# Nanobody variants against the KH-like domain of GTPase Der

The target was the KH-like domain of GTPase Der from Francisella tularensis subsp. mediasiatica.

Target sequence: KKITTADATCLMQLAVEAHSLPMVGKFRIKLKYAHVGGHNPPVIVIHGNQVSRLPNSYKRYLENFFREALDFRGTPIVFEFKQSE

Starting nanobody, numbered sequentially along the chain: EVQLVESGGGLVQAGGSLRLFCAASGFSRTNALMAWLRQAPGKRREWVAYILSSGTPDYADSVRDRFTISRDNAKNTVSLQMNSLKPEDTAIYFCAAIVATPIPGTDEYSEEEHWGQGTQVTVSS

Predicted complex (target, then binder):
């Protein structure tokens, strides 16, 4: 099944609405968009500002959210968090 | 002005069924992800189901096989059929619309989201 960048970005925002981004000191972490790249395995790429500062627990939350929402249980998935420049 | 209005909530015995409705006004939903989320008292809000603009649905594991989301673009509505209800399903259920639009000339997306005020579902044992 093909997921567009718009759809993946909407799902990312749904994840944020279900569990808000943590406050990390003075850092303004922002998730900007998401897309699904690659096949076998699928790659979920999340772009944003200051994403290197996301707590590992929030990264795991996002990974679990996408596994559940895209029905990839038992399937290897690669997650990438890319910092916008 | 965009409005989402939920209806269909109420009190039901465990094992029972309810159908929630979400009526949208003030925008086209043909390009929106529509979703249901819920929040029980003292608990974190959680997603329940979504349906993509393409019509493809999916569900949280806790409700899979019991709940069905559907959309009717002609009536500008989204519904959630809830079967085999459990006391753990007790919550305020919210309808949400999310649109992500590419910003021309950039690699960024403009995000728009709208929420209803919620409808109470109470499942008694």
């Amino acid at each position: 099944k093909k997921i567009t960048t718009a759809d993946a970005t909407c799902l990312m925002q749904l994840a944020v609405e279900a569990h808000s981004l943590p406050m990390v000191g003075k850092f303004r972490i922002k998730l900007k968009y998401a897309h699904v790249g690659g096949h076998n395995p699928p790659v979920i790429v999340i772009h944003g500002n200051q994403v290197s500062r996301l707590p590992n627990s929030y990264k795991r939350y996002l990974e679990n959210f996408f596994r559940e929402a895209l029905d990839f249980r038992g399937t290897p998935i690669v997650f990438e968090f890319k910092q916008s420049e | 002005e965009v409005q989402l209005v939920e209806s269909g909530g109420g009190l039901v015995q465990a094992g029972g069924s309810l159908r929630l409705f979400c009526a949208a006004s003030g925008f086209s939903r043909t390009n929106a992800l529509m979703a249901w989320l819920r929040q029980a008292p003292g608990k974190r809000r959680e997603w329940v189901a979504y349906i993509l603009s393409s019509g493809t649905p999916d569900y949280a594991d806790s409700v899979r096989d019991r709940f069905t989301i559907s959309r009717d673009n002609a009536k500008n509505t989204v519904s959630l059929q809830m079967n085999s209800l459990k006391p753990e399903d007790t919550a305020i259920y919210f309808c949400a619309a999310i649109v992500a639009t590419p910003i021309p000339g950039t690699d960024e997306y403009s995000e728009e989201e709208h929420w209803g005020q919620g409808t109470q579902v109470t499942v008694s044992s």

All structures and binding effects were computed rather than measured, and may be mistaken.

## The CDR loops and the target helices

The first step gave the binder phenylalanine in place of Ala35, arginine in place of Leu52 and tryptophan in place of Glu108. The original residues met target Leu14, Asp7 and Lys32, respectively, the last through a salt bridge. The predicted outcome was a steep decline in binding, so the starting design remained the baseline. No reliable binding geometry emerged, perhaps through crowding at Leu14 or loss of the charge pair.

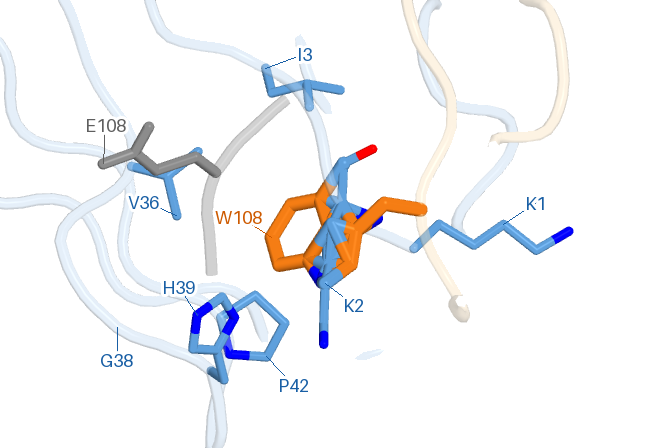
Tryptophan in place of Glu108 near target Val36, His39 and Pro42, with the old binder overlaid on the new pose (old side chain gray, new orange, target blue). Dashes in these pictures mark polar contacts in a single prediction; only those that persist from model to model count as bonds in the text.

Next came phenylalanine in place of Tyr50 and isoleucine in place of Ala100. The tyrosine lay against target Leu11, Leu14 and Ala69, hydrogen-bonding to the Ala69 backbone, while the alanine touched target Thr9. Under these edits, predicted binding was far worse, and the baseline stood. The binder could not be placed with confidence; either the missing hydroxyl or the branched bulk at position 100 might explain this.

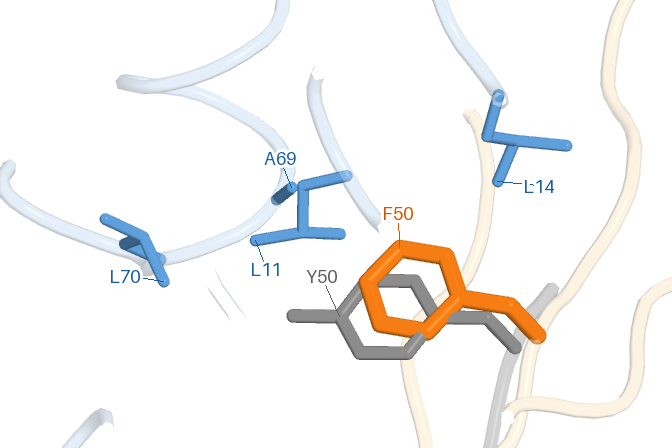
Phenylalanine in place of Tyr50, with target Leu11, Leu14 and Ala69.

The third step put glutamine in place of Tyr109, which touched target Thr5, Ala6 and Tyr33, and isoleucine in place of Glu111, which touched target Thr9. Our calculations indicated that the pair favored complex formation, and this variant became the baseline. Gln109 exchanged Ala6 for Thr9, while Ile111 spanned target Thr9 and Gln13. A nonpolar side chain plausibly suited these successive helical turns better than a carboxylate.

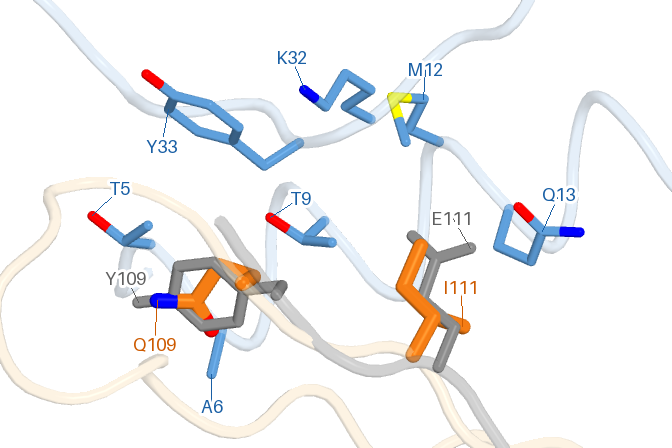
Glutamine in place of Tyr109 and isoleucine in place of Glu111, with target Thr9, Gln13 and Tyr33.

## CDR3 along target Ala6 to Glu17

The next variant carried tryptophan in place of Pro57, glutamine in place of Ala100 and glycine in place of Ile111. The proline had no lasting partner, the alanine now met target Ala6 and Thr9, and the isoleucine covered Thr9 and Gln13. Modelled binding greatly underperformed the baseline. Trp57 and Gly111 made no persistent contact, Gln100 lay against target Thr9 and Cys10, and binder Arg45 lost a salt bridge to target Glu17. Stripping away the isoleucine's packing probably contributed.

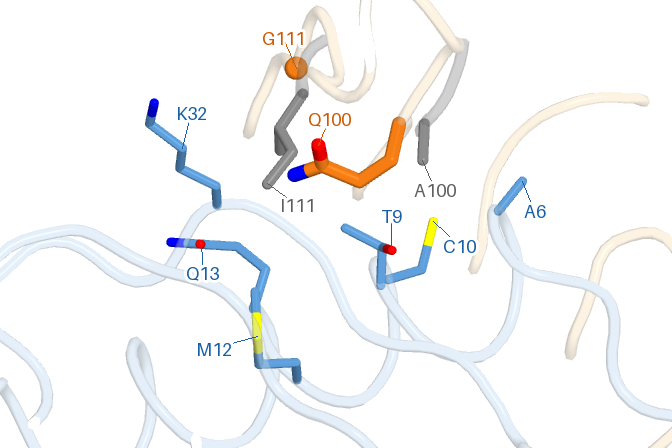
Glutamine in place of Ala100 and glycine in place of Ile111, with target Thr9, Cys10 and Gln13.

The fifth step combined tryptophan in place of Ile98 with glutamine in place of both Ala100 and Ile111. Ile98 rested on target Cys10, Gln13 and Leu14, and the other two covered Ala6, Thr9 and Gln13. The computed outcome was a large decline. No dependable complex was obtained, possibly because the longer side chains could not all fit against the helix.

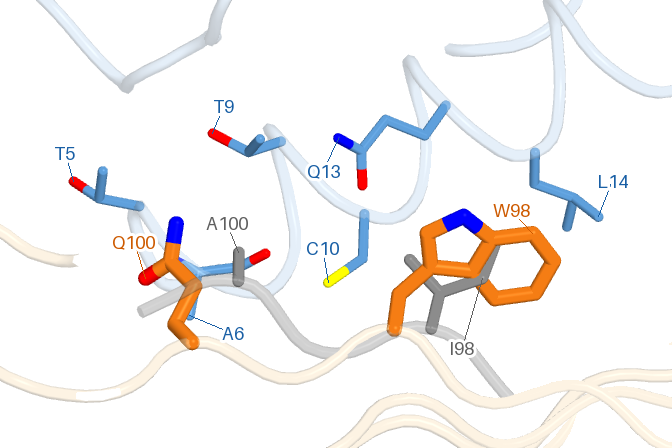
Tryptophan in place of Ile98 and glutamine in place of Ala100, with target Thr9, Cys10 and Leu14.

Tryptophan in place of Ile98 was then combined with glutamate in place of Thr56, which had no stable contact, and lysine in place of Asp58, which touched target Ala69. Under these edits, predicted binding was slightly worse, and none was kept. Trp98 retained the isoleucine's partners and added target Glu17, Lys58 hydrogen-bonded to the Ala69 backbone, and Glu56 grazed target Lys1. However, binder Ala35 and Leu37 parted from target Leu14, suggesting that the gains came at the expense of central packing.

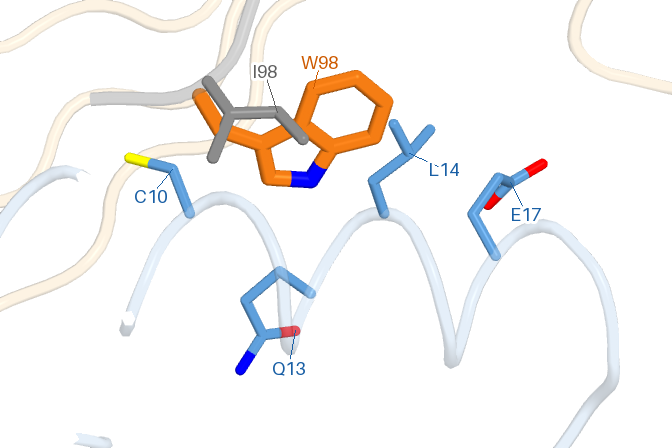
Tryptophan in place of Ile98, with target Cys10, Gln13, Leu14 and Glu17.

The seventh step introduced threonine in place of Val99, which brushed target Cys10, and valine in place of Glu113, which hydrogen-bonded to target Gln13 but lay against the like-charged Glu17. The calculations indicated that these edits favored complex formation, and both entered the baseline. Thr99 remained peripheral, and Val113 contacted Gln13 and Glu17. Target Glu17 gained a hydrogen bond from binder Trp115 while losing its salt bridge to Arg45. Relief of carboxylate repulsion was a likely explanation.

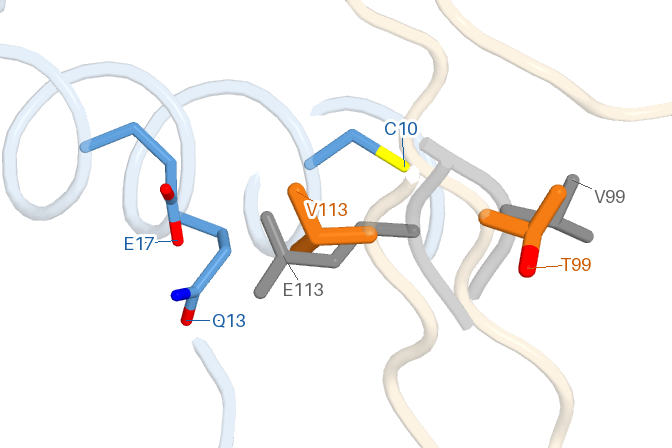
Valine in place of Glu113 and threonine in place of Val99, with target Cys10, Gln13 and Glu17.

Another variant had isoleucine in place of Ala35, phenylalanine in place of Ala100 and histidine in place of Ile111. Together, the old residues contacted target Leu14, Ala6, Thr9 and Gln13. Its expected binding fell far short of the baseline. No trustworthy arrangement was found, consistent with limited room around the alanines, although no single edit could be blamed.

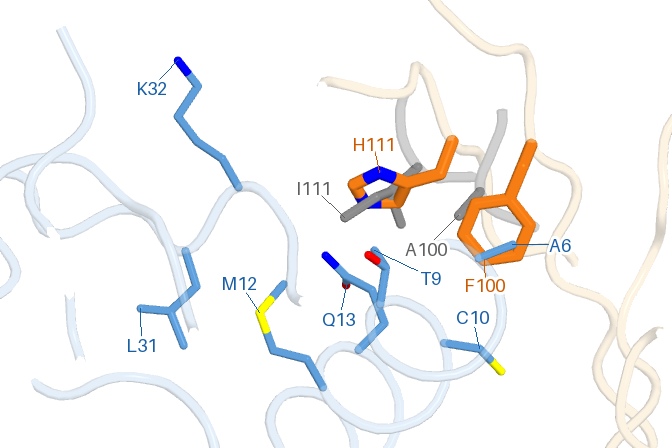
Histidine in place of Ile111 and phenylalanine in place of Ala100, with target Ala6, Thr9 and Gln13.

The binder next received methionine in place of Thr99 and histidine in place of Asp107, residues that only skimmed target Cys10 and Tyr33, respectively. The predicted outcome was essentially no change, and the baseline was retained. Both contacts stayed marginal, which probably explained the tolerance.

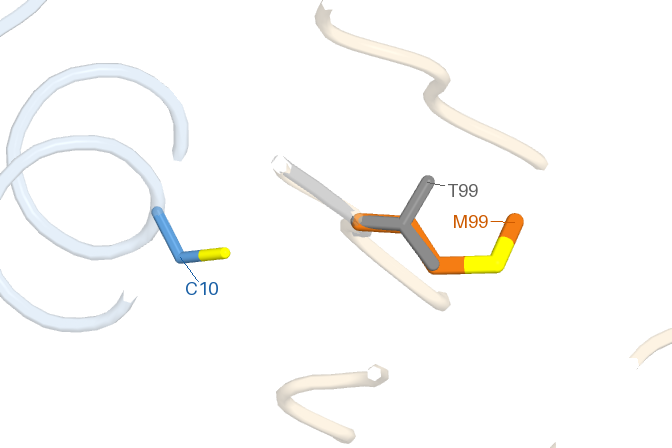
Methionine in place of Thr99, with target Cys10.

## CDR2 and the surface around target Ala69

The tenth step set alanine in place of Tyr50, the partner of target Leu11, Leu14 and Ala69, and tyrosine in place of Val113, which met target Gln13 and Glu17. With these edits, modelled binding was much worse. Tyr113 kept both partners, but Ala50 scarcely reached Leu14, and binder Trp47 also lost that leucine. Removing the ring at position 50 and its hydrogen bond probably hollowed out the interface.

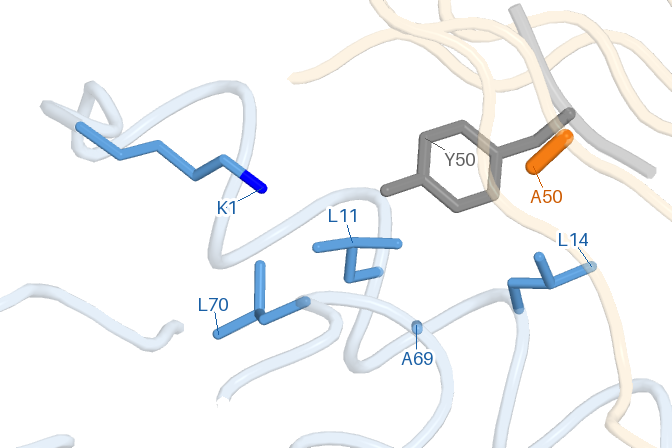
Alanine in place of Tyr50, with target Leu11, Leu14 and Ala69.

Isoleucine in place of Arg29, glycine in place of Asp58 and serine in place of Thr99 followed. The arginine had no regular contact, the aspartate now sat near target Asp71, and the threonine brushed target Cys10. Our calculations indicated more favorable complex formation, and all three were carried forward. Ile29 stayed unengaged, Gly58 and Ser99 grazed target Ala69 and Cys10, and binder Arg64 gained a hydrogen bond to the backbone of target Glu68. Removing an acid from beside another acid may again have helped.

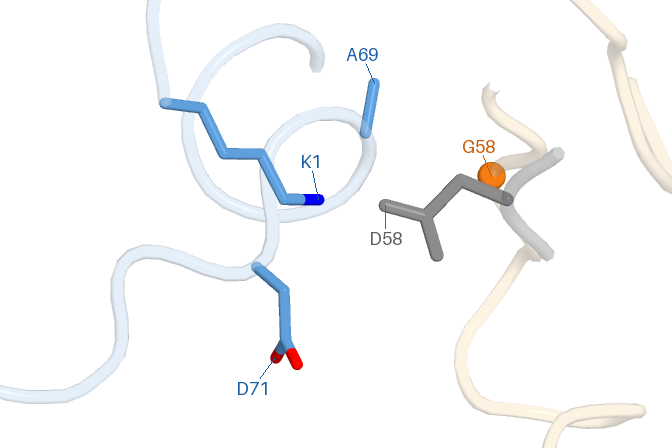
Glycine in place of Asp58, with target Ala69 and Asp71.

## CDR3 near target Thr5, Thr9 and Tyr33

The twelfth step brought phenylalanine in place of Gly58, tyrosine in place of Asp107 and histidine in place of Gln109. The first two had lightly touched target Ala69 and Tyr33, while the glutamine met Thr5, Thr9 and Tyr33. The variant's predicted binding underperformed the baseline. Phe58 reached target Leu70 and Tyr107 settled against Tyr33, but His109 touched only target Thr5 and Ala6. Binder Trp47 lost target Leu14, and binder Arg64 its hydrogen bond, losses that may have outweighed the added aromatic contacts.

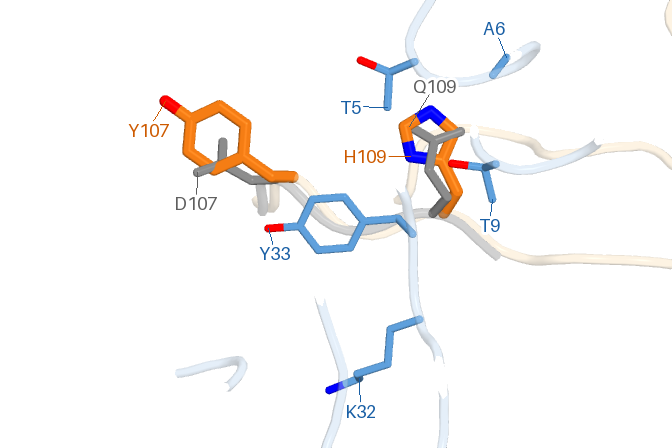
Histidine in place of Gln109 and tyrosine in place of Asp107, with target Thr5, Ala6 and Tyr33.

The binder was then given tyrosine in place of Gln109, the partner of target Thr5, Thr9 and Tyr33, and asparagine in place of Glu112, which lacked a consistent contact. The computed outcome was no appreciable change, so the baseline stayed. Tyr109 recovered its original contacts with Thr5, Ala6 and Tyr33. This near equivalence suggested, without proving, that Ile111 had supplied the gain in the third step.

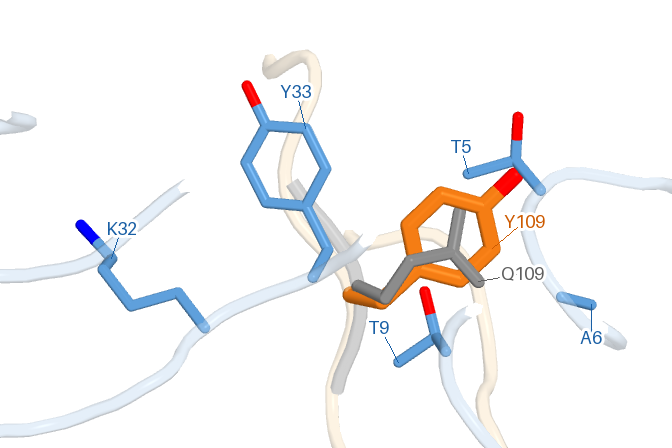
Tyrosine in place of Gln109, with target Thr5, Ala6 and Tyr33.

The fourteenth step put tyrosine in place of both Leu52, which contacted target Asp7, and Ala100, which contacted target Ala6 and Thr9. Under these edits, predicted binding was worse. Tyr52 kept Asp7, and Tyr100 added target Thr5 and Tyr33. However, binder Glu108 lost Tyr33 and its salt bridge to target Lys32, and binder Gln109 lost Thr5. The ring at position 100 appeared to displace its neighbors.

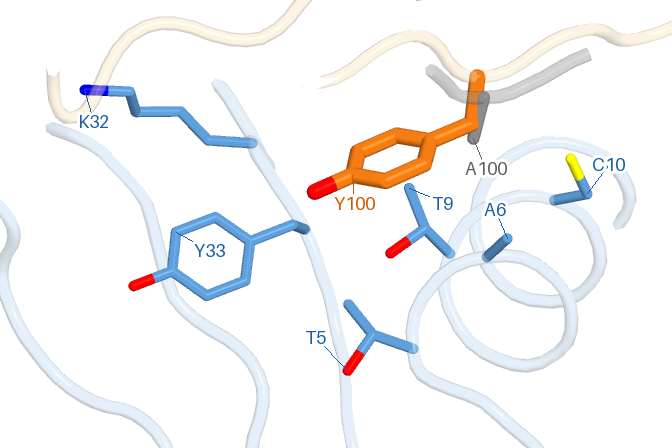
Tyrosine in place of Ala100, with target Thr5, Thr9, Lys32 and Tyr33.

The next step used asparagine in place of Leu52, tryptophan in place of Ile111 and leucine in place of Val113, whose target partners were Asp7, Thr9, Gln13 and Glu17. The calculations indicated that these edits strongly disfavored complex formation, and they were not retained. The binding geometry was too uncertain for contacts to explain the result.

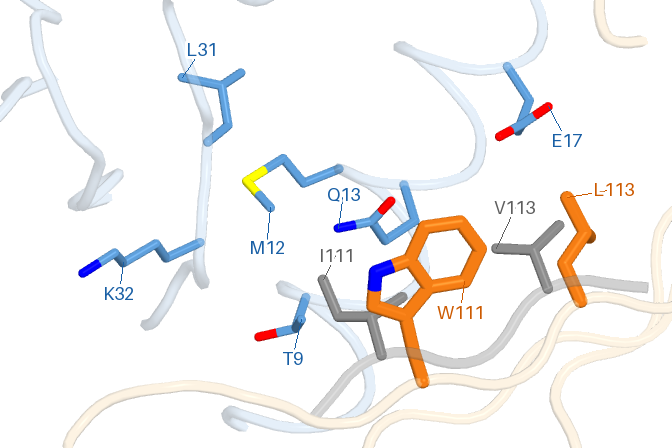
Tryptophan in place of Ile111 and leucine in place of Val113, with target Thr9, Gln13 and Glu17.

## The interface as a whole

The best design came from the eleventh step and differed from the start by Ile29, Gly58, Ser99, Gln109, Ile111 and Val113. Its interface was modelled with confidence, and its predicted binding was far better than that of the starting nanobody.

Final sequence: EVQLVESGGGLVQAGGSLRLFCAASGFSITNALMAWLRQAPGKRREWVAYILSSGTPGYADSVRDRFTISRDNAKNTVSLQMNSLKPEDTAIYFCAAISATPIPGTDEQSIEVHWGQGTQVTVSS

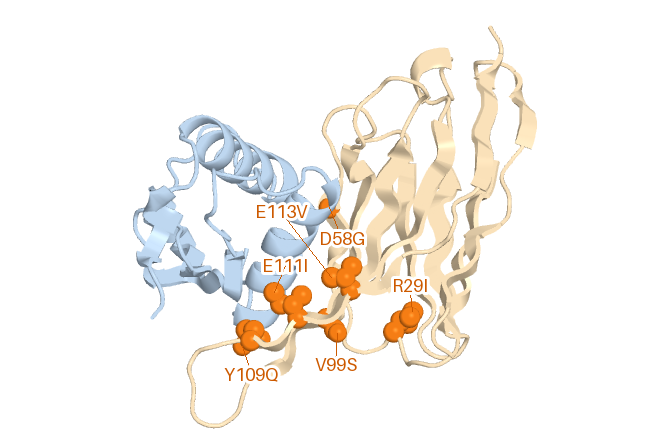
The final complex, with the target pale blue, the binder pale orange and side chains differing from the start as orange spheres.

The predictions favored a hydrophobic center in which binder Leu33, Ala35, Leu37, Trp47, Tyr50 and Ile98 surrounded target Cys10, Leu11 and Leu14, with Tyr50 also hydrogen-bonding to the backbone of target Ala69. In CDR3, they favored a small residue at 100, an acid at 108 facing target Lys32, glutamine or tyrosine at 109, and compact, branched nonpolar side chains at 111 and 113. Because edits came in groups, these preferences remained inferences. The features to avoid appeared to be acids at binder positions 58 and 113, near target Asp71 and Glu17, replacement of Tyr50, and added bulk at binder positions 35 and 100.